User: The target is a bacterial L-rhamnose mutarotase.

Target sequence: MKRYCLALDLHPDPSLMEEYVRLHKSVQPVIQKSIRDAGVIDMQIFMLGNHLFMIMDTVDDFTFEKKAAMDAANPAVQEWERLVSQFQNVDPEHDPSGKWRVMEQIFQLDPA

Starting minibinder sequence: SKRKKMELLKLKIKLISRAKEKLNEGKIAFEDYEELFNAYFAVFAEADKKGMTAEEAYNSPEVQKVKKKEKEAEERAQ

Computed backbone of the complex, before any changes:
């Protein structure tokens, strides 16, 4: 089992943030299946202001490249990604803060 | 203006999100939802290019035509 932590910034508009949360209360089964089929065991998304944090647990042979290839071949996933990306770009010329970015682990408590 | 573009974006997202909700509830078929999604994207891209306000876009024949297609898709699924 591997664990990834990812960050994403939403547009800081309150009504857009509310709609983003509402959309995630009823994510389609086909989207959830696509995530599991890619080798994701569990996924949680947390929100603080406009900052999102994702914890993702995966099987050992999971890769982001394999998931990306599966997503590109799935019309339902492509539609979902086009929709949620609308919440993320405040400035179209702006750099990738509006994309999920893998975080660096900077500390781990030593085993007891 | 920046505020005008934001209000237009919010309207686009609201309309697409409501159509997505209908798909999730089984009220429209996935293929019809895909068509509506692309239609809303296209009409709002044009509205943005023309500098329309959200109110002007909502009342425009182009947006109203997509909303009519959405209602027809909903009727087909029943």

Reply: Every structure here, and every gain, loss or neutral effect, is a computational estimate rather than a measurement.

User: The first mutant is R18→N + E21→Q, in binder helix 1. R18 forms a salt bridge with target E19 but lies near the like-charged target R22, while binder E21 pairs with that arginine. Does this improve or worsen predicted binding?

Reply: Neither; it looks neutral, so the starting design remains the parent sequence. Binder N18 has no steady contact, and Q21 only grazes target S26. Relief from charge repulsion may offset the two lost salt bridges.

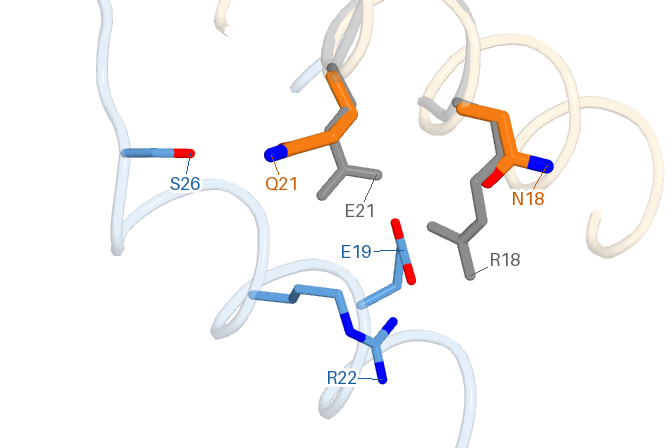
R18→N + E21→Q near target E19, R22 and S26, with old side chains gray, new ones orange and target residues blue. Throughout, dashed lines are the polar contacts of just the one model drawn; the text counts only contacts that most of the models share.

User: In binder helix 2, F37 rests against target E79, R82 and L83. True or false: F37→R is expected to cost some binding.

Reply: True, predicted binding is lost. The mutant cannot be placed reliably on the target, so its contacts are unknown. A positive charge plausibly suits target R82 and L83 less than a hydrophobic ring does.

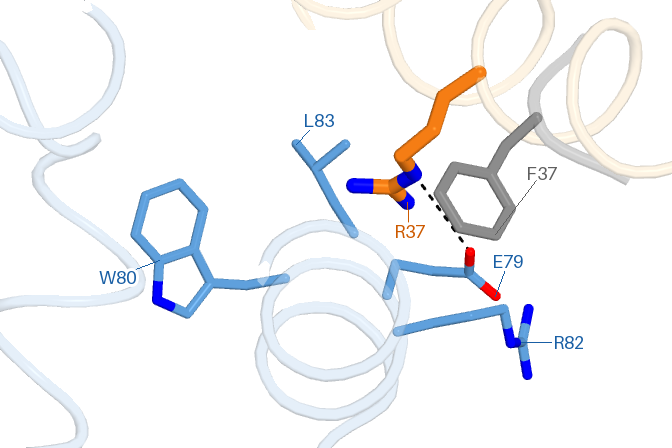
F37→R with target E79, W80, R82 and L83.

User: Binder K10, in helix 1, lies against target D13 and L16 and forms a salt bridge with the aspartate. How would K10→Q change engagement?

Reply: It is predicted to weaken engagement. No dependable bound structure emerges, but neutral glutamine cannot form that salt bridge, which may explain the decline.

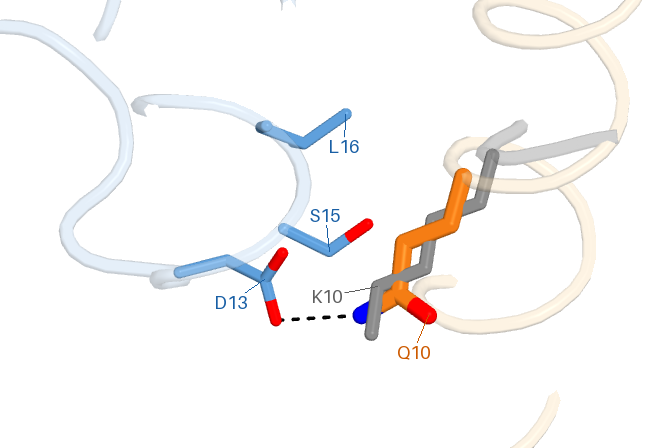
K10→Q with target D13, S15 and L16.

User: Binder E21 both leans on target R22 and pairs with its charge. Where does E21→D stand relative to the parent sequence?

Reply: Ahead in predicted binding, and it becomes the new parent sequence. D21 keeps the salt bridge without the additional packing. Aspartate is one carbon shorter, so it may give up less freedom of movement when holding the arginine.

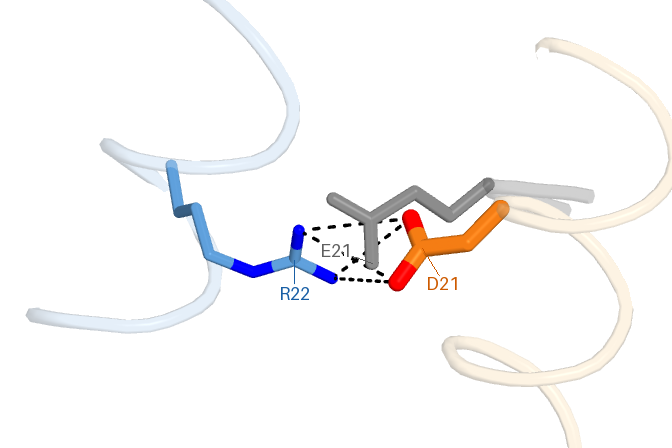
E21→D beside target R22.

User: Binder S17, in helix 1, hydrogen-bonds to target E19, and binder F41, in helix 2, touches target R82 and Q86. Could S17→V + F41→M weaken the interaction?

Reply: Unlikely; the pair is predicted to strengthen it, and both replacements are carried forward. V17 sits against target E19, and M41 against target Q86. Other contacts shift: binder L9 gains target H11, for example, while binder F30 loses target A76. Valine may add useful nonpolar surface, and flexible methionine may settle more easily than a ring, but neither can be credited alone.

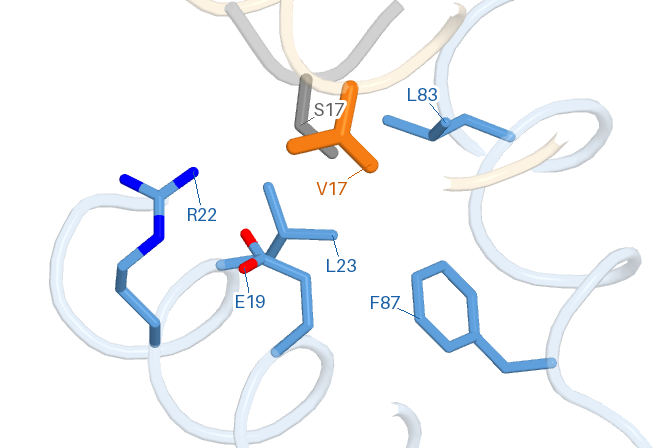
S17→V among target E19, R22, L23, L83 and F87.

User: Binder K20, in helix 1, now hydrogen-bonds to target Q28, forms a salt bridge with E79 and touches L83. In your view, does K20→L push affinity up or down?

Reply: Down, by prediction. Leucine meets target W80 and L83, but lysine's polar interactions disappear, as does a hydrogen bond from binder Y33 to target E79. New packing by binder I16, N24 and F30 apparently does not compensate. A purely hydrophobic side chain may be a poor match for this partly polar spot.

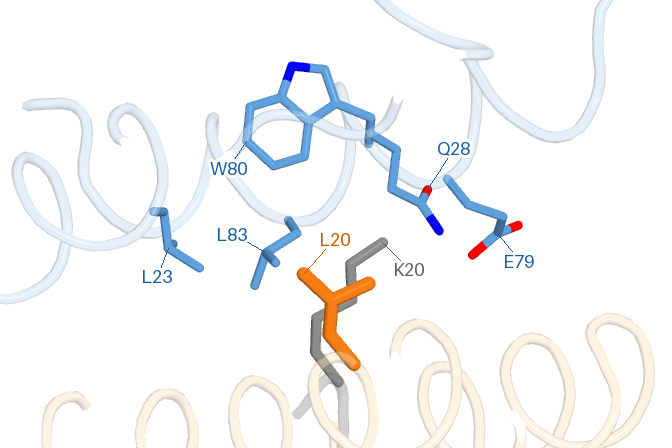
K20→L with target L23, Q28, E79, W80 and L83.

User: In the current parent sequence, binder F37 contacts target R82 and L83. Can you tell me whether F37→R improves or worsens binding in this background?

Reply: It worsens predicted binding greatly. R37 gains a salt bridge with target E79, but leaves L83 and presses against the like-charged R82. Binder N38 also loses its hydrogen bond to that arginine. Repulsion and lost hydrophobic contact probably outweigh the new charge pair.

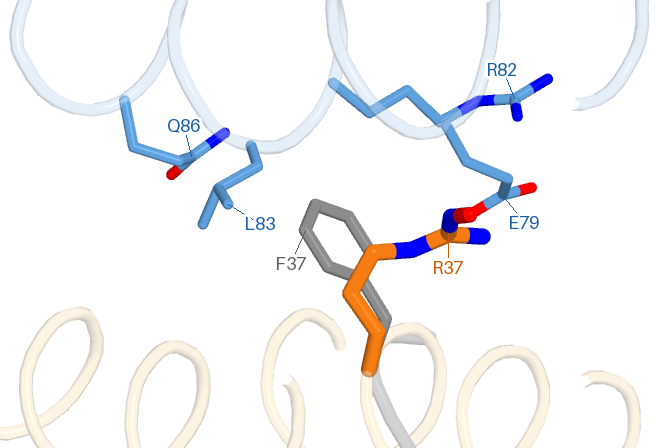
F37→R with target E79, R82, L83 and Q86.

User: Binder I13, in helix 1, nestles among target L16, Q86 and F87, while binder N38, in helix 2, hydrogen-bonds to target R82. True or false: I13→T + N38→G would cost binding.

Reply: True, and the predicted loss is large, with no reliable bound arrangement. Threonine may be too small and polar for that largely hydrophobic patch, while glycine removes a hydrogen-bonding side chain and may loosen the helix. Either or both could be responsible.

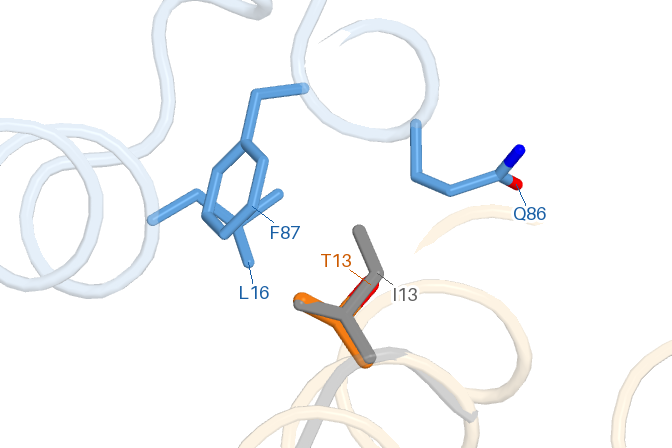
I13→T laid onto the parent sequence's pose, with target L16, Q86 and F87.

User: Binder D21 holds a salt bridge with target R22. How would D21→Q change engagement with the target?

Reply: It weakens modelled engagement. Q21 finds no lasting partner, although binder M6 and L9 pick up contacts with target D13 and L16, respectively. The negative charge seems to matter here; in the earlier glutamine mutant, the accompanying R18→N may have masked its loss.

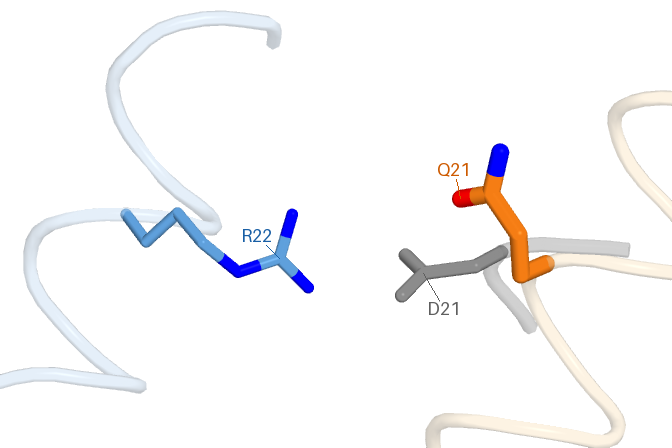
D21→Q beside target R22.

User: Binder M6, early in helix 1, touches target H11, and binder F37 lies against target R82 and L83. Where does M6→R + F37→Y stand against the parent sequence?

Reply: Behind it in predicted binding. R6 still touches target H11. Y37 stays against target R82 and hydrogen-bonds to its backbone and to Q86, but leaves L83. Binder E34 also gains a salt bridge with target R82. The added polar contacts may not repay the lost hydrophobic one, though the arginine replacement could also contribute.

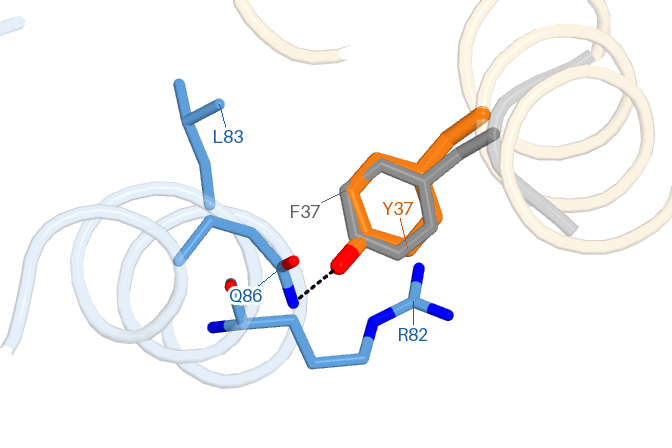
F37→Y with target R82, L83 and Q86.

User: Binder K10 pairs with target D13 and touches L16, and binder I13 contacts target L16, Q86 and F87. Could K10→H + I13→Y weaken the interaction?

Reply: Yes, it is predicted to weaken it severely. The complex is too uncertain to assign contacts. Histidine is shorter than lysine and mostly uncharged, and tyrosine may crowd the space isoleucine fills, but their effects cannot be separated.

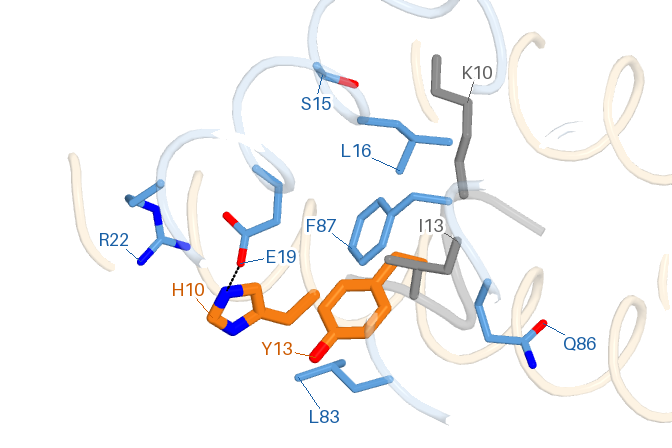
K10→H + I13→Y with target S15, L16, E19, R22, L83, Q86 and F87.

User: Binder K12, in helix 1, hydrogen-bonds to target Q86. Do you expect K12→A to push affinity up or down?

Reply: Down, according to the prediction. A12 makes no steady target contact, though binder F30 regains target A76. Alanine's methyl group cannot replace the hydrogen bond, which probably accounts for the drop.

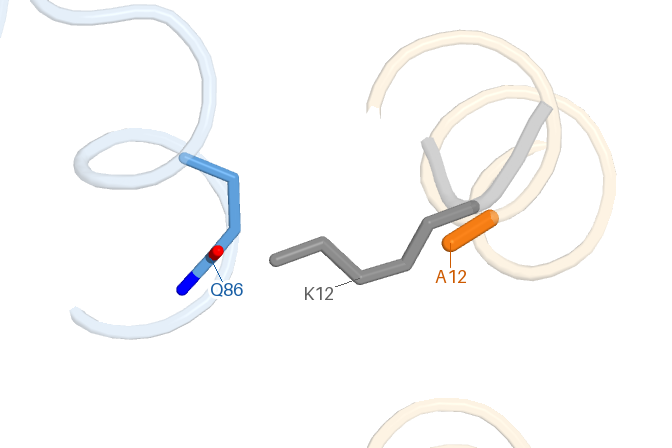
K12→A beside target Q86.

User: Binder L9, in helix 1, rests on target H11, and binder M41 on target Q86. Does L9→T + M41→F improve or worsen binding?

Reply: It sharply worsens computed binding. T9 loses hold of the target, and F41 only brushes target R82 and Q86. Thinner packing on both helices is a plausible cause, although this pair does not isolate the cost of restoring phenylalanine.

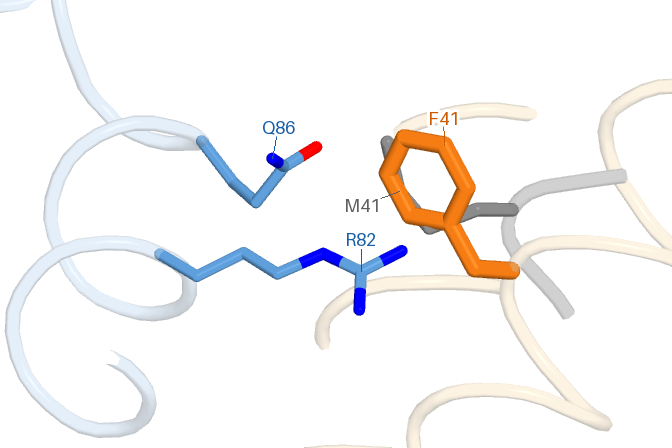
M41→F with target R82 and Q86.

User: Binder K69, in helix 4, has no steady contact with the target. True or false: K69→E would cost some binding.

Reply: False; predicted binding is retained at about the same level, and the parent sequence stays as it is. E69 makes no steady contact either, so the charge reversal is probably too far from the interface to matter.

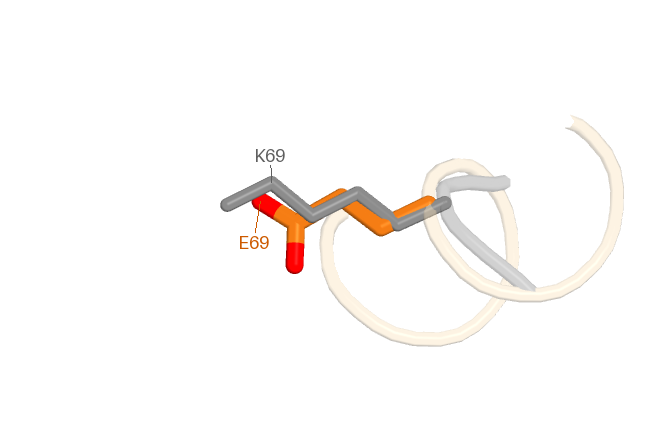
K69→E, with no target residue close enough to draw.

User: Back to binder K20, with its hydrogen bond to target Q28, salt bridge to E79 and contact with L83. How would K20→N change engagement?

Reply: It strengthens predicted engagement and joins the parent sequence. N20 keeps only the contact with target L83. Binder N24 and F30 gain target Q28 and A76, respectively, while binder Y33 loses its hydrogen bond to target E79 and binder E34 approaches that like charge. A compact polar residue may let its neighbors settle better. However, leucine produces several of the same shifts and fares worse, so the contacts do not fully explain the gain.

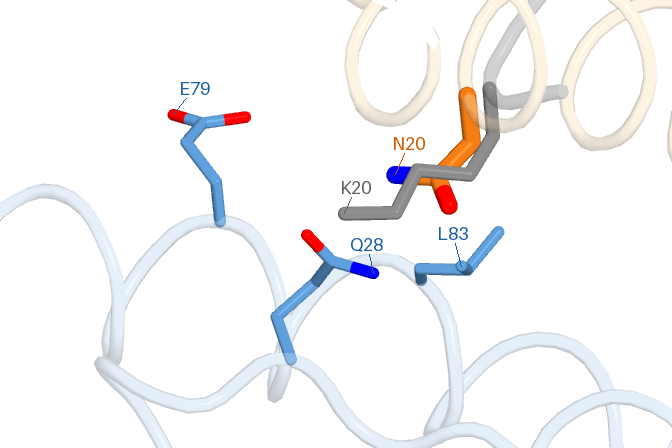
K20→N with target Q28, E79 and L83.

User: Binder K10 still pairs with target D13 and touches L16, and binder I13 still meets target L16, Q86 and F87. Where does K10→I + I13→A stand relative to the new parent sequence?

Reply: Far behind in predicted binding. I10 touches target D13 and L16 without a salt bridge, and A13 reaches only target F87. Binder V17 also loses target E19, though binder N24 gains a hydrogen bond to target Q28. Removing both a charge pair and hydrophobic bulk likely undermines the grip of helix 1.

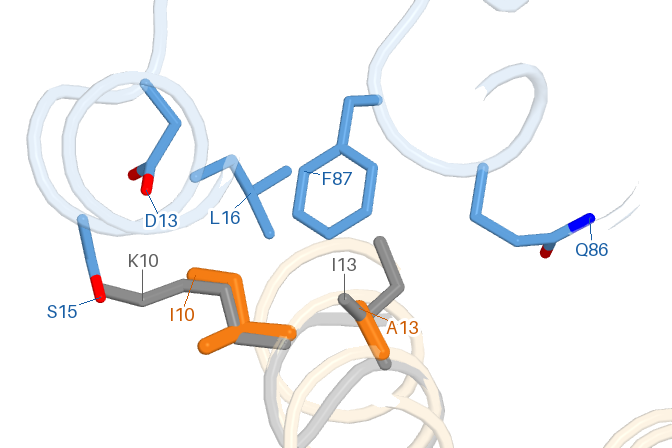
K10→I + I13→A with target D13, S15, L16, Q86 and F87.

User: Binder K65, in helix 4, has no lasting target contact. Could K65→E weaken the interaction?

Reply: Unlikely; it is expected to stay similar, and the replacement is not kept. E65 also lacks a steady partner on the target, which presumably makes its charge unimportant here.

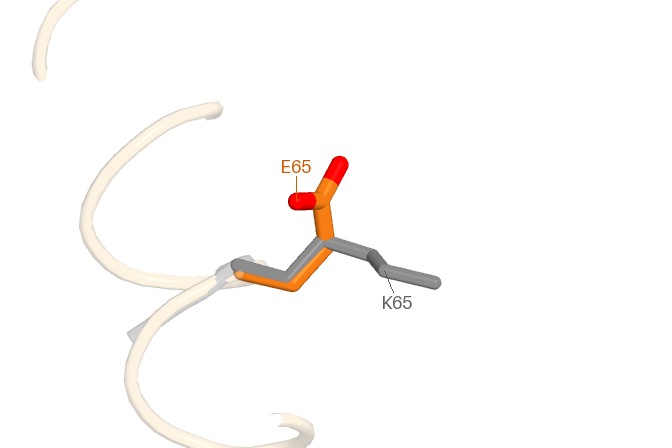
K65→E, with no target residue near enough to show.

User: Which design ranks highest overall, and what does this target want from a binder?

Reply: The best carries S17→V + K20→N + E21→D + F41→M. Its predicted binding is far better than that of the starting design, and its interface is modelled with confidence.

Its sequence is: SKRKKMELLKLKIKLIVRANDKLNEGKIAFEDYEELFNAYMAVFAEADKKGMTAEEAYNSPEVQKVKKKEKEAEERAQ

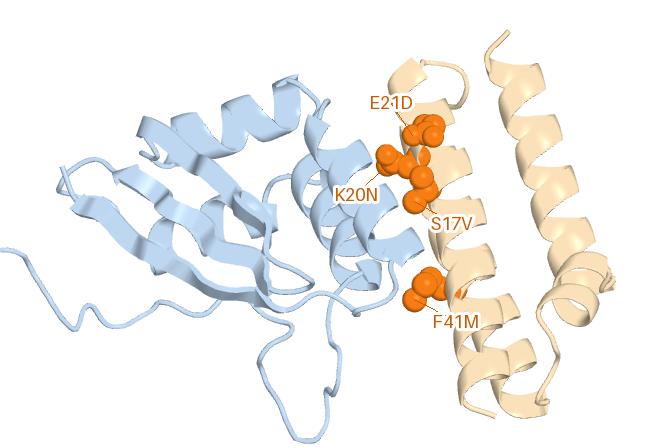
The whole final complex, with the target pale blue, the binder pale orange and side chains that differ from the start as orange spheres.

The predictions favor an interface carried by binder helices 1 and 2, with hydrophobic contacts flanked by matched charges. On helix 1, they favor a positive K10 for target D13, a short acidic D21 for target R22, and a long hydrogen-bond donor, K12, for target Q86. In between, binder I13 covers target L16, Q86 and F87, and binder V17 meets target E19, L23 and F87. At binder position 20, beside target L83, compact polar asparagine ranks above lysine, and leucine below it.

On helix 2, they favor a nonpolar ring, F37, against target R82, L83 and Q86, with binder N38 hydrogen-bonding to target R82 and flexible binder M41 against target Q86. The preferences at binder positions 13, 17, 38 and 41 are less certain because they rest on paired replacements.

The predictions argue against arginine at binder position 37, removing the charge at 10 or 21, trimming 12 to alanine, and probably shrinking or enlarging 13. Extra salt bridges or hydrogen bonds do not ensure a gain, and charge reversals at 65 and 69, away from the interface, make little predicted difference.